# Fitting a minibinder to a basic surface on a GIY-YIG protein

This site on a GIY-YIG domain-containing protein mixes positively charged lysines and arginines with aromatic rings and valines. A binder that covers it displaces water from both kinds of side chain, which is favorable for hydrocarbon but costly for charges.

The target sequence is: MQKKGFTYILFNKKNGTLYVGVTSDLKKRVLEHKSKIIPGFTKKYNVDKLGYFEELTSIRFAIEREKKLKRLHRCDKIRLIESVNSEWKDLFELMA

The starting design, an 81-residue helical minibinder, is: NAEEEDDKFIYFMDAAYESDESYEDILNQIRAFLEAGKLGENGYDAVLMLLLYLGDKIPAEDEELQAMLAELIERAQKALQ

Predicted complex (target, then binder):
Amino acid sequence: MQKKGFTYILFNKKNGTLYVGVTSDLKKRVLEHKSKIIPGFTKKYNVDKLGYFEELTSIRFAIEREKKLKRLHRCDKIRLIESVNSEWKDLFELMA
Amino acid sequence: NAEEEDDKFIYFMDAAYESDESYEDILNQIRAFLEAGKLGENGYDAVLMLLLYLGDKIPAEDEELQAMLAELIERAQKALQ
């Protein structure tokens, strides 16, 4: 069974700082960004809210998609977020 | 123009993710882009993505590089406001 891959965009506030990442386990990875157990700079600057994500059929596809997302102009990253998350909610809070 | 400088930084950022250069050298190059004062909104956005990535990689005990990271992040965040 192939493992799924995810690419995602984190934010601190609407129109704020954006961060693009990739993972095989979205819920675990976003929780790590929010955690003080392994303190990273995303937590330090509150860039730990999930604004957008995509599931791909493999981690290899997710890595390639992450590279494309990283190169997007800021307005295009914001447009992606707003296409599925117009209210800029932390999508992590909506995950079961 | 700012679009050209932003594109130069985005190209640099792509290389930096896979670079074997020292973190100090990468941060100094980021600082040079910021000091040139030619980046636009897309450039500052890319700067922040790379700096946050490096923040997860640079050992927490490297107080000098951690201080440089914090300085550059705060400069770039201010520029986007």
């Amino acid at each position: 069974m192939q493992k799924k891959g995810f690419t995602y965009i984190l934010f601190n506030k609407k129109n704020g700082t954006l961060y693009v990442g990739v993972t095989s386990d979205l819920k675990k990875r976003v929780l790590e960004h929010k955690s003080k157990i392994i303190p990273g700079f995303t937590k330090k600057y509150n860039v730990d809210k999930l604004g957008y994500f995509e599931e791909l059929t493999s981690i290899r596809f997710a890595i390639e998609r992450e590279k494309k997302l990283k190169r997007l102009h800021r307005c295009d990253k914001i447009r992606l977020i707003e296409s599925v998350n117009s209210e800029w909610k932390d999508l992590f809070e909506l995950m079961a | 123009n700012a679009e050209e400088e932003d594109d130069k930084f985005i190209y640099f950022m792509d290389a930096a993710y896979e670079s074997d250069e020292s973190y100090e050298d990468i941060l100094n190059q980021i600082r040079a882009f910021l000091e040139a004062g030619k980046l636009g909104e897309n450039g500052y956005d890319a700067v922040l993505m790379l700096l946050l990535y490096l923040g997860d990689k640079i050992p927490a005990e490297d107080e000098e590089l951690q201080a440089m990271l914090a300085e550059l992040i705060e400069r770039a965040q201010k520029a986007l406001q």

All structures and outcomes here are computed predictions, not laboratory measurements. Each variant is built on the best design so far and compared with it.

## L80Q

The binder's Leu80, in helix 4, rests against target Arg74. If L80Q were made, would binding suffer?

Yes, predicted binding suffers badly, and the model finds no reliable pose. Leucine probably covers the hydrocarbon part of arginine better than polar glutamine can.

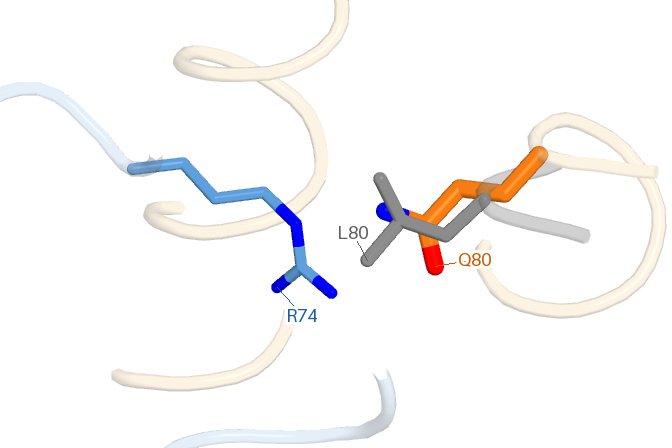
L80Q is overlaid on the earlier pose beside target Arg74, with the old side chain gray, the new one orange and the target blue. Here and below, any dashes link polar atoms that lie close in one sampled model; the discussion ignores those that don't recur across predictions.

## G55M/Q77H

Binder Gly55, in helix 3, grazes target Phe41, while Gln77, in helix 4, hydrogen-bonds to target Thr17. Is this variant worth synthesizing for tighter binding?

No, it is predicted to bind far worse, and its placement is uncertain. Methionine may crowd the ring, or histidine may miss the hydrogen bond.

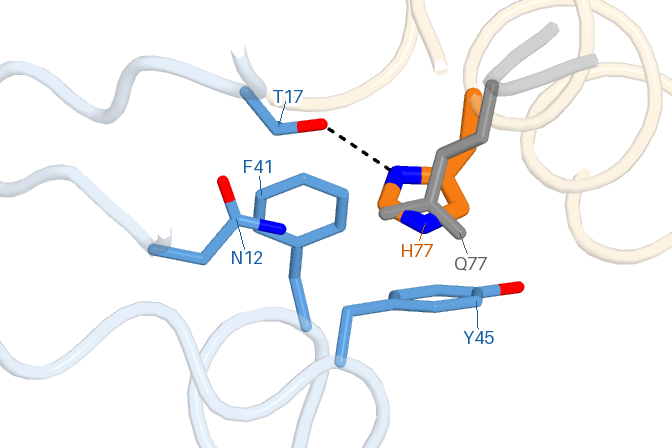
Q77H is shown with target Asn12, Thr17, Phe41 and Tyr45.

## L48R/Y53M/A70Q

In binder helix 3, Leu48 lies against target Thr17 and Tyr53 brushes target Tyr19. Ala70, in helix 4, skims target Phe41, Lys44 and Tyr45. Do these edits weaken or strengthen the association?

They greatly weaken the modelled association, leaving no dependable pose. Adding arginine near a positive surface is a plausible cause, though no edit is isolated.

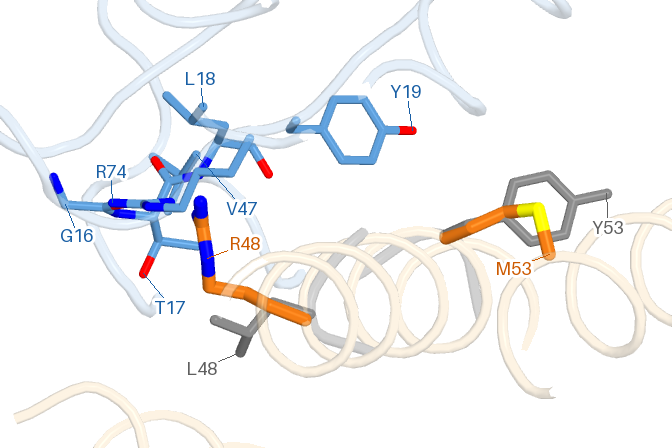
L48R/Y53M is overlaid on the earlier pose near target Thr17, Tyr19 and Val47.

## N42S/D45Q/I73M

In binder helix 3, Asn42 hydrogen-bonds to the target's His73 and Arg74 backbone, and Asp45 forms salt bridges with target Arg74 and Lys77. Ile73, in helix 4, contacts target Phe41 and Tyr45. In what direction, if any, would these edits move binding?

Predicted binding moves far downward, with no settled arrangement. Neutral glutamine cannot keep the salt bridges, but the other edits may also contribute.

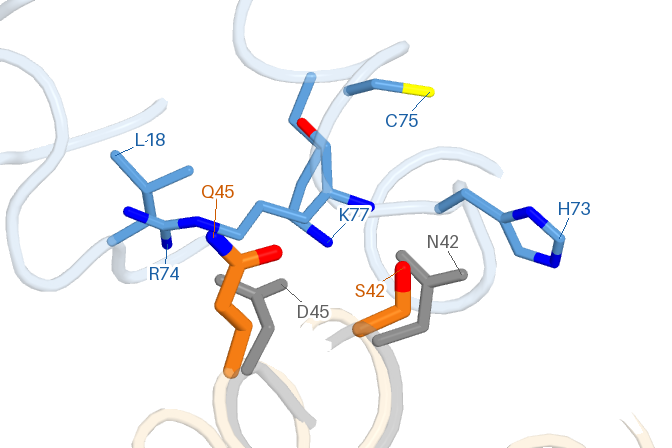
N42S/D45Q is overlaid on the earlier pose near target His73, Arg74 and Lys77.

## M13Q/N42H

Binder Met13, in helix 1, leans on target Lys70, and binder Asn42 hydrogen-bonds to target His73 and Arg74. What is the effect of these edits on affinity?

Predicted affinity decreases. Binder Gln13 has no lasting contact, and His42 touches target His73 without either hydrogen bond. Binder Asp56 gains a hydrogen bond to target Tyr19, but losses probably outweigh it, including the salt bridge from binder Glu41 to target Arg74.

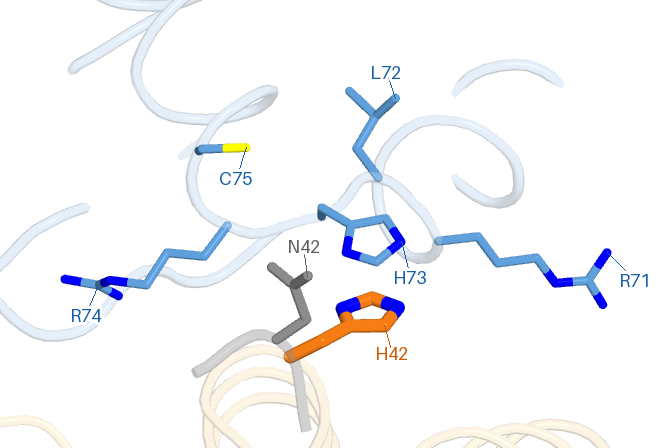
N42H is shown with target Arg71, His73 and Arg74.

## D14N/Q77E

Binder Asp14, in helix 1, forms a salt bridge with target Arg71, and binder Gln77 hydrogen-bonds to target Thr17. Would binding suffer with these edits?

Yes, computed binding suffers severely, and no pose is trustworthy. Both edits roughly preserve shape, which suggests that charge matters at one or both positions.

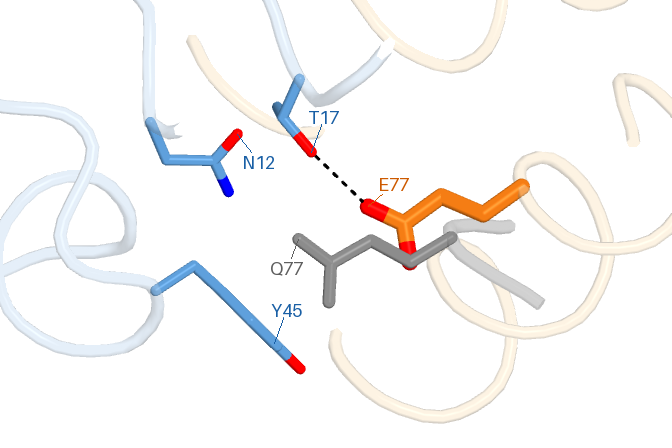
Q77E is shown with target Asn12, Thr17 and Tyr45.

## Y17G/L69P

Binder Tyr17, in helix 1, lies along target Lys70, and Leu69, in helix 4, meets target Phe41. Is this variant worth making for a tighter complex?

No, it is expected to bind much worse and cannot be placed reliably. Glycine removes a ring and proline disrupts backbone hydrogen bonding, so both packing and helix stability may suffer.

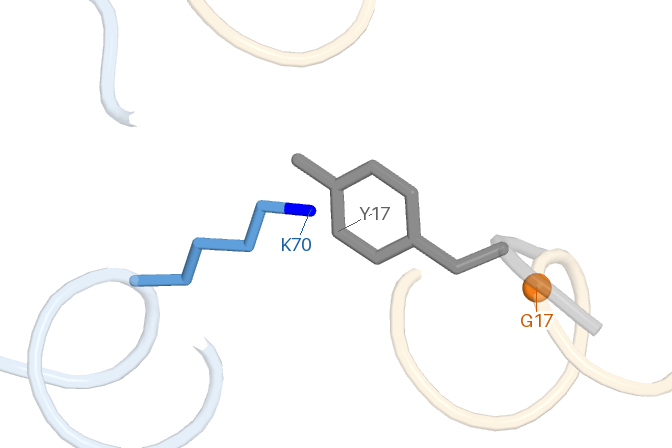
Y17G is overlaid on the earlier pose beside target Lys70.

## D56Y

Binder Asp56, in helix 3, hydrogen-bonds to the backbone of target Phe41. Does D56Y weaken or strengthen the association?

It strengthens the predicted association, and this variant replaces the start as the best design so far. Tyr56 nestles against target Tyr19, His33 and Thr42 and hydrogen-bonds to His33. This broader contact probably outweighs losing the old bond and the packing of binder Gln66 against target Phe41.

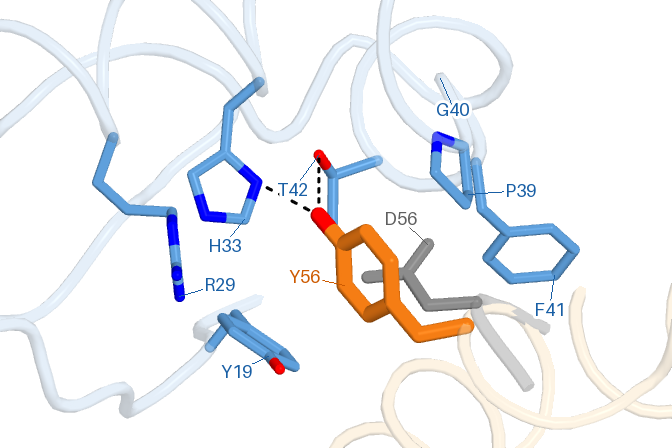
D56Y is shown with target Tyr19, His33, Phe41 and Thr42.

## M49N/Y53D

In binder helix 3, Met49 contacts target Val20, Lys70 and Lys77, while Tyr53 only just reaches target Tyr19. Which way, if any, would these edits move binding?

Predicted binding moves upward, and both edits are carried forward. Asn49 sits against target Tyr19, Val20 and Lys70 and hydrogen-bonds to the Val20 backbone. Asp53 hydrogen-bonds to target Tyr19 and forms a salt bridge with Lys70, which also gains a hydrogen bond to binder Tyr17. Together, the edits seem to satisfy polar groups that the larger residues did not.

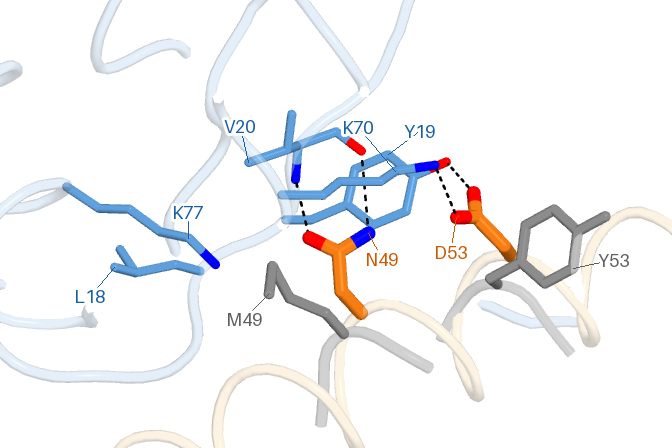
M49N/Y53D is shown with target Tyr19, Val20 and Lys70.

## I10R/I58V

Binder Ile10, in helix 1, now only brushes target Arg71, and Ile58, in a binder loop, grazes target Pro39. How do these edits affect affinity?

Computed affinity drops steeply, with no convincing pose. Such faint contacts do not explain the loss, although repulsion between the two arginines might.

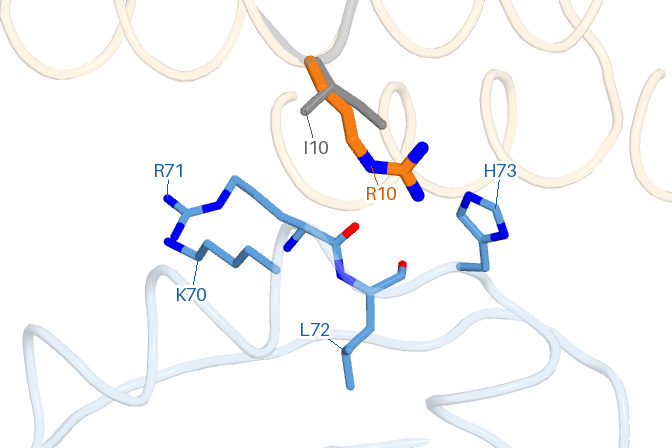
I10R is overlaid on the earlier pose near target Lys70, Arg71 and His73.

## D7E/Y56D/A70D

Binder Asp7, in helix 1, has no persistent target contact. Binder Tyr56 now touches target Tyr19, His33, Ile38 and Phe41, keeping its hydrogen bond, and binder Ala70 skims target Tyr45. Would binding suffer with these edits?

No, predicted binding actually improves, and all three are kept. Asp70 forms a salt bridge with target Lys44 and a hydrogen bond with Tyr45. The restored Asp56 now pairs with target Arg29, while Glu7 finds no steady partner. The new charge pairs probably explain the gain, but this does not show that aspartate alone beats tyrosine at position 56.

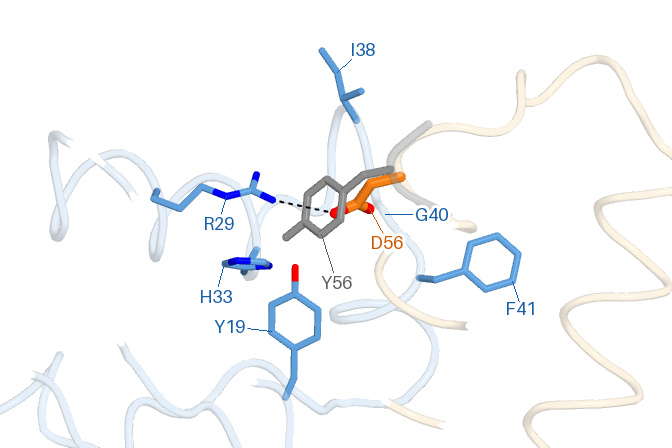
Y56D is shown with target Tyr19, Arg29, His33 and Phe41.

## D45Y/G55V/D70L

Binder Asp45 pairs with target Arg74 and Lys77, Gly55 grazes target Phe41, and Asp70 engages target Lys44 and Tyr45. Does this variant merit synthesis as a tighter binder?

No, its predicted binding is far poorer and its pose unresolved. Removing two carboxylates that pair with target charges is the likely cost, and valine may add crowding.

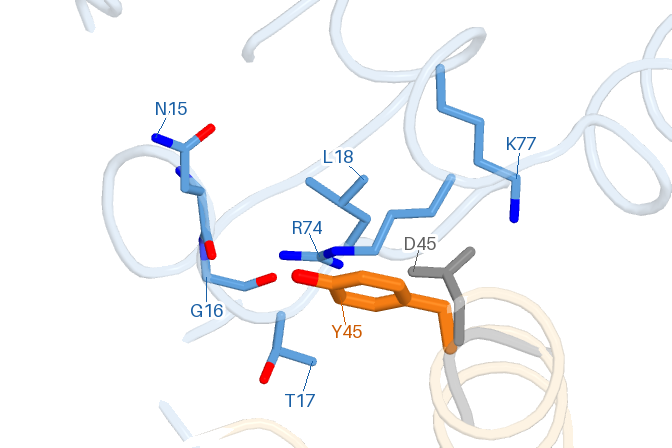
D45Y is overlaid on the earlier pose near target Thr17, Arg74 and Lys77.

## N49D

Binder Asn49 contacts target Tyr19, Val20 and Lys70 and hydrogen-bonds to the Val20 backbone. Does N49D weaken or strengthen the association?

It is predicted to do neither appreciably, so Asn49 stays. Asp49 keeps the backbone bond and adds a salt bridge to target Lys70, but loses its packing against Val20. The cost of stripping water from a charge may cancel the gain.

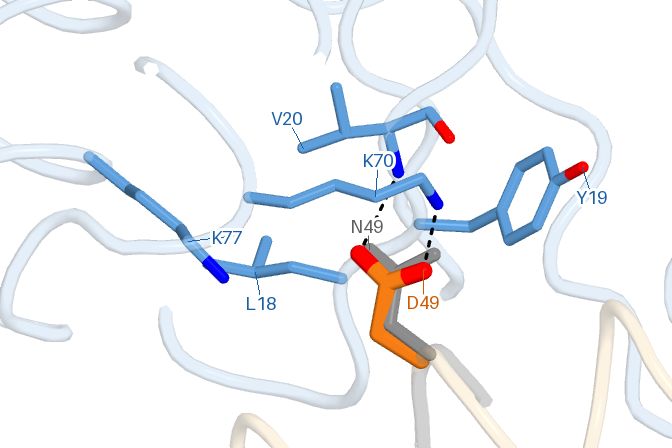
N49D is shown with target Tyr19, Val20 and Lys70.

## D14N/L48F

Binder Asp14 pairs with target Arg71, and binder Leu48 rests on target Thr17. In which direction, if any, would these edits shift binding?

Modelled binding shifts sharply downward. Asn14 scarcely reaches target Arg71, while Phe48 still contacts target Thr17. The lost salt bridge, the bulkier ring or both could be responsible.

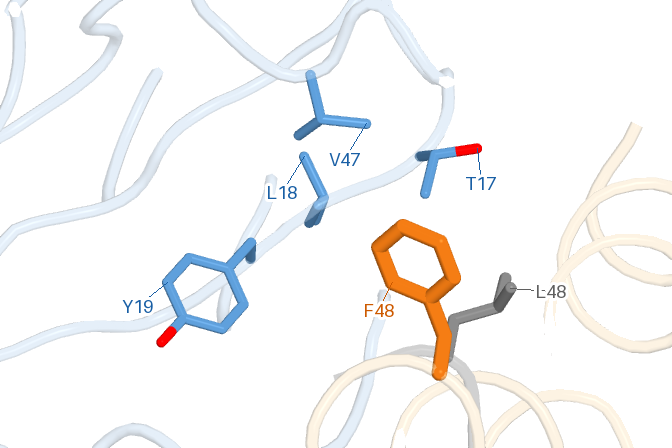
L48F is shown with target Thr17, Tyr19 and Val47.

## D56E

Binder Asp56 forms a salt bridge with target Arg29. What does D56E do to affinity?

It has no discernible effect on predicted affinity, so Asp56 stays. Glu56 makes the same salt bridge, suggesting that the flexible arginine accommodates either length.

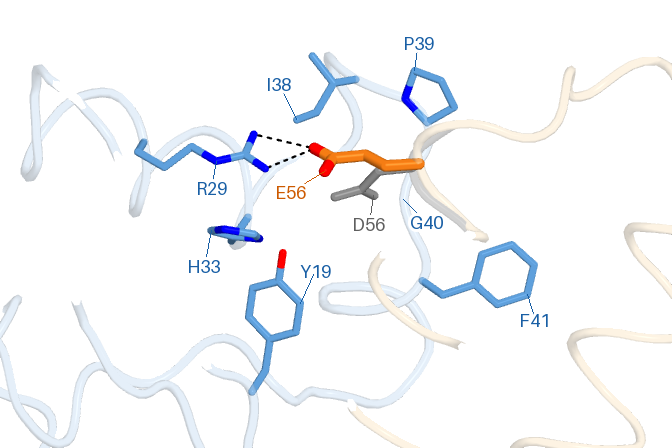
D56E is shown with target Arg29, His33 and Phe41.

## L48Y

Binder Leu48 sits against target Thr17. If it became tyrosine, would binding suffer?

Yes, predicted binding suffers greatly. Tyr48 touches both Thr17 and Val47 of the target, but hydrogen bonds vanish between binder Asp70 and target Tyr45 and between binder Gln77 and target Thr17. The ring may nudge helix 4 out of position, and poor tolerance of bulk would also fit the variants with arginine or phenylalanine here.

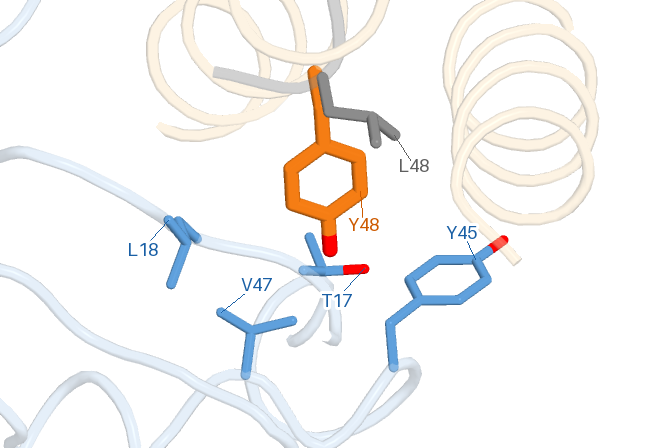
L48Y is shown with target Thr17, Tyr45 and Val47.

## D45Y/N49D

Binder Asp45 bridges target Arg74 and Lys77, and binder Asn49 hydrogen-bonds to target Val20. Is this variant worth synthesizing for tighter binding?

No, it is predicted to bind far worse, without a credible pose. Since N49D alone changes little, the likely cause is D45Y, which puts a bulky neutral ring in place of a paired charge.

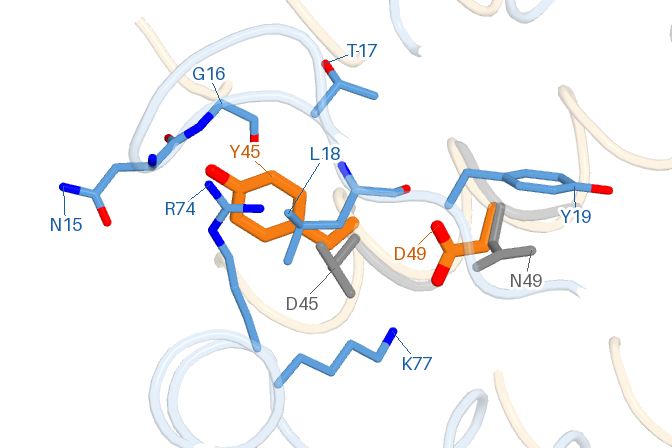
D45Y/N49D is overlaid on the earlier pose near target Tyr19, Arg74 and Lys77.

## The resulting design

The best design overall carries D7E/M49N/Y53D/A70D, with position 56 back at aspartate. It is predicted to bind far better than the start, through a confidently modelled interface.

Its sequence is: NAEEEDEKFIYFMDAAYESDESYEDILNQIRAFLEAGKLGENGYDAVLNLLLDLGDKIPAEDEELQAMLDELIERAQKALQ

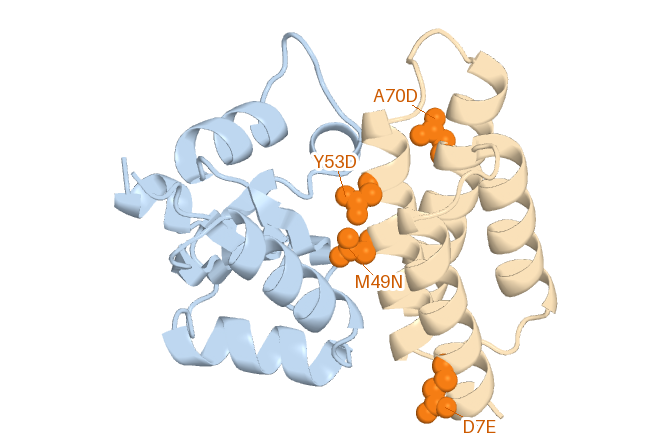
The final complex shows the target in pale blue and the binder in pale orange, with side chains that differ from the start as orange spheres.

## What this target wants

The predictions favor binder carboxylates facing target charges: Asp14 at Arg71, Asp45 at Arg74 and Lys77, Asp53 at Lys70, and Asp70 at Lys44. Binder position 56 accepts either acid opposite target Arg29, and position 49 suits asparagine or aspartate bonded to the target backbone. Several of these preferences rest on combined edits.

They also favor keeping the binder's Leu48 and Leu80, the hydrogen-bonding amides Asn42 and Gln77, and Met13 and Tyr17 against target Lys70. The binder's Leu69, Ile73 and unedited Leu52 supply nonpolar cover for target Phe41.

The changes they disfavor are a bulky ring at binder position 48, glutamine at 80, loss of the acid at 45 and, less certainly, added arginines or helix-breaking residues along the binding face.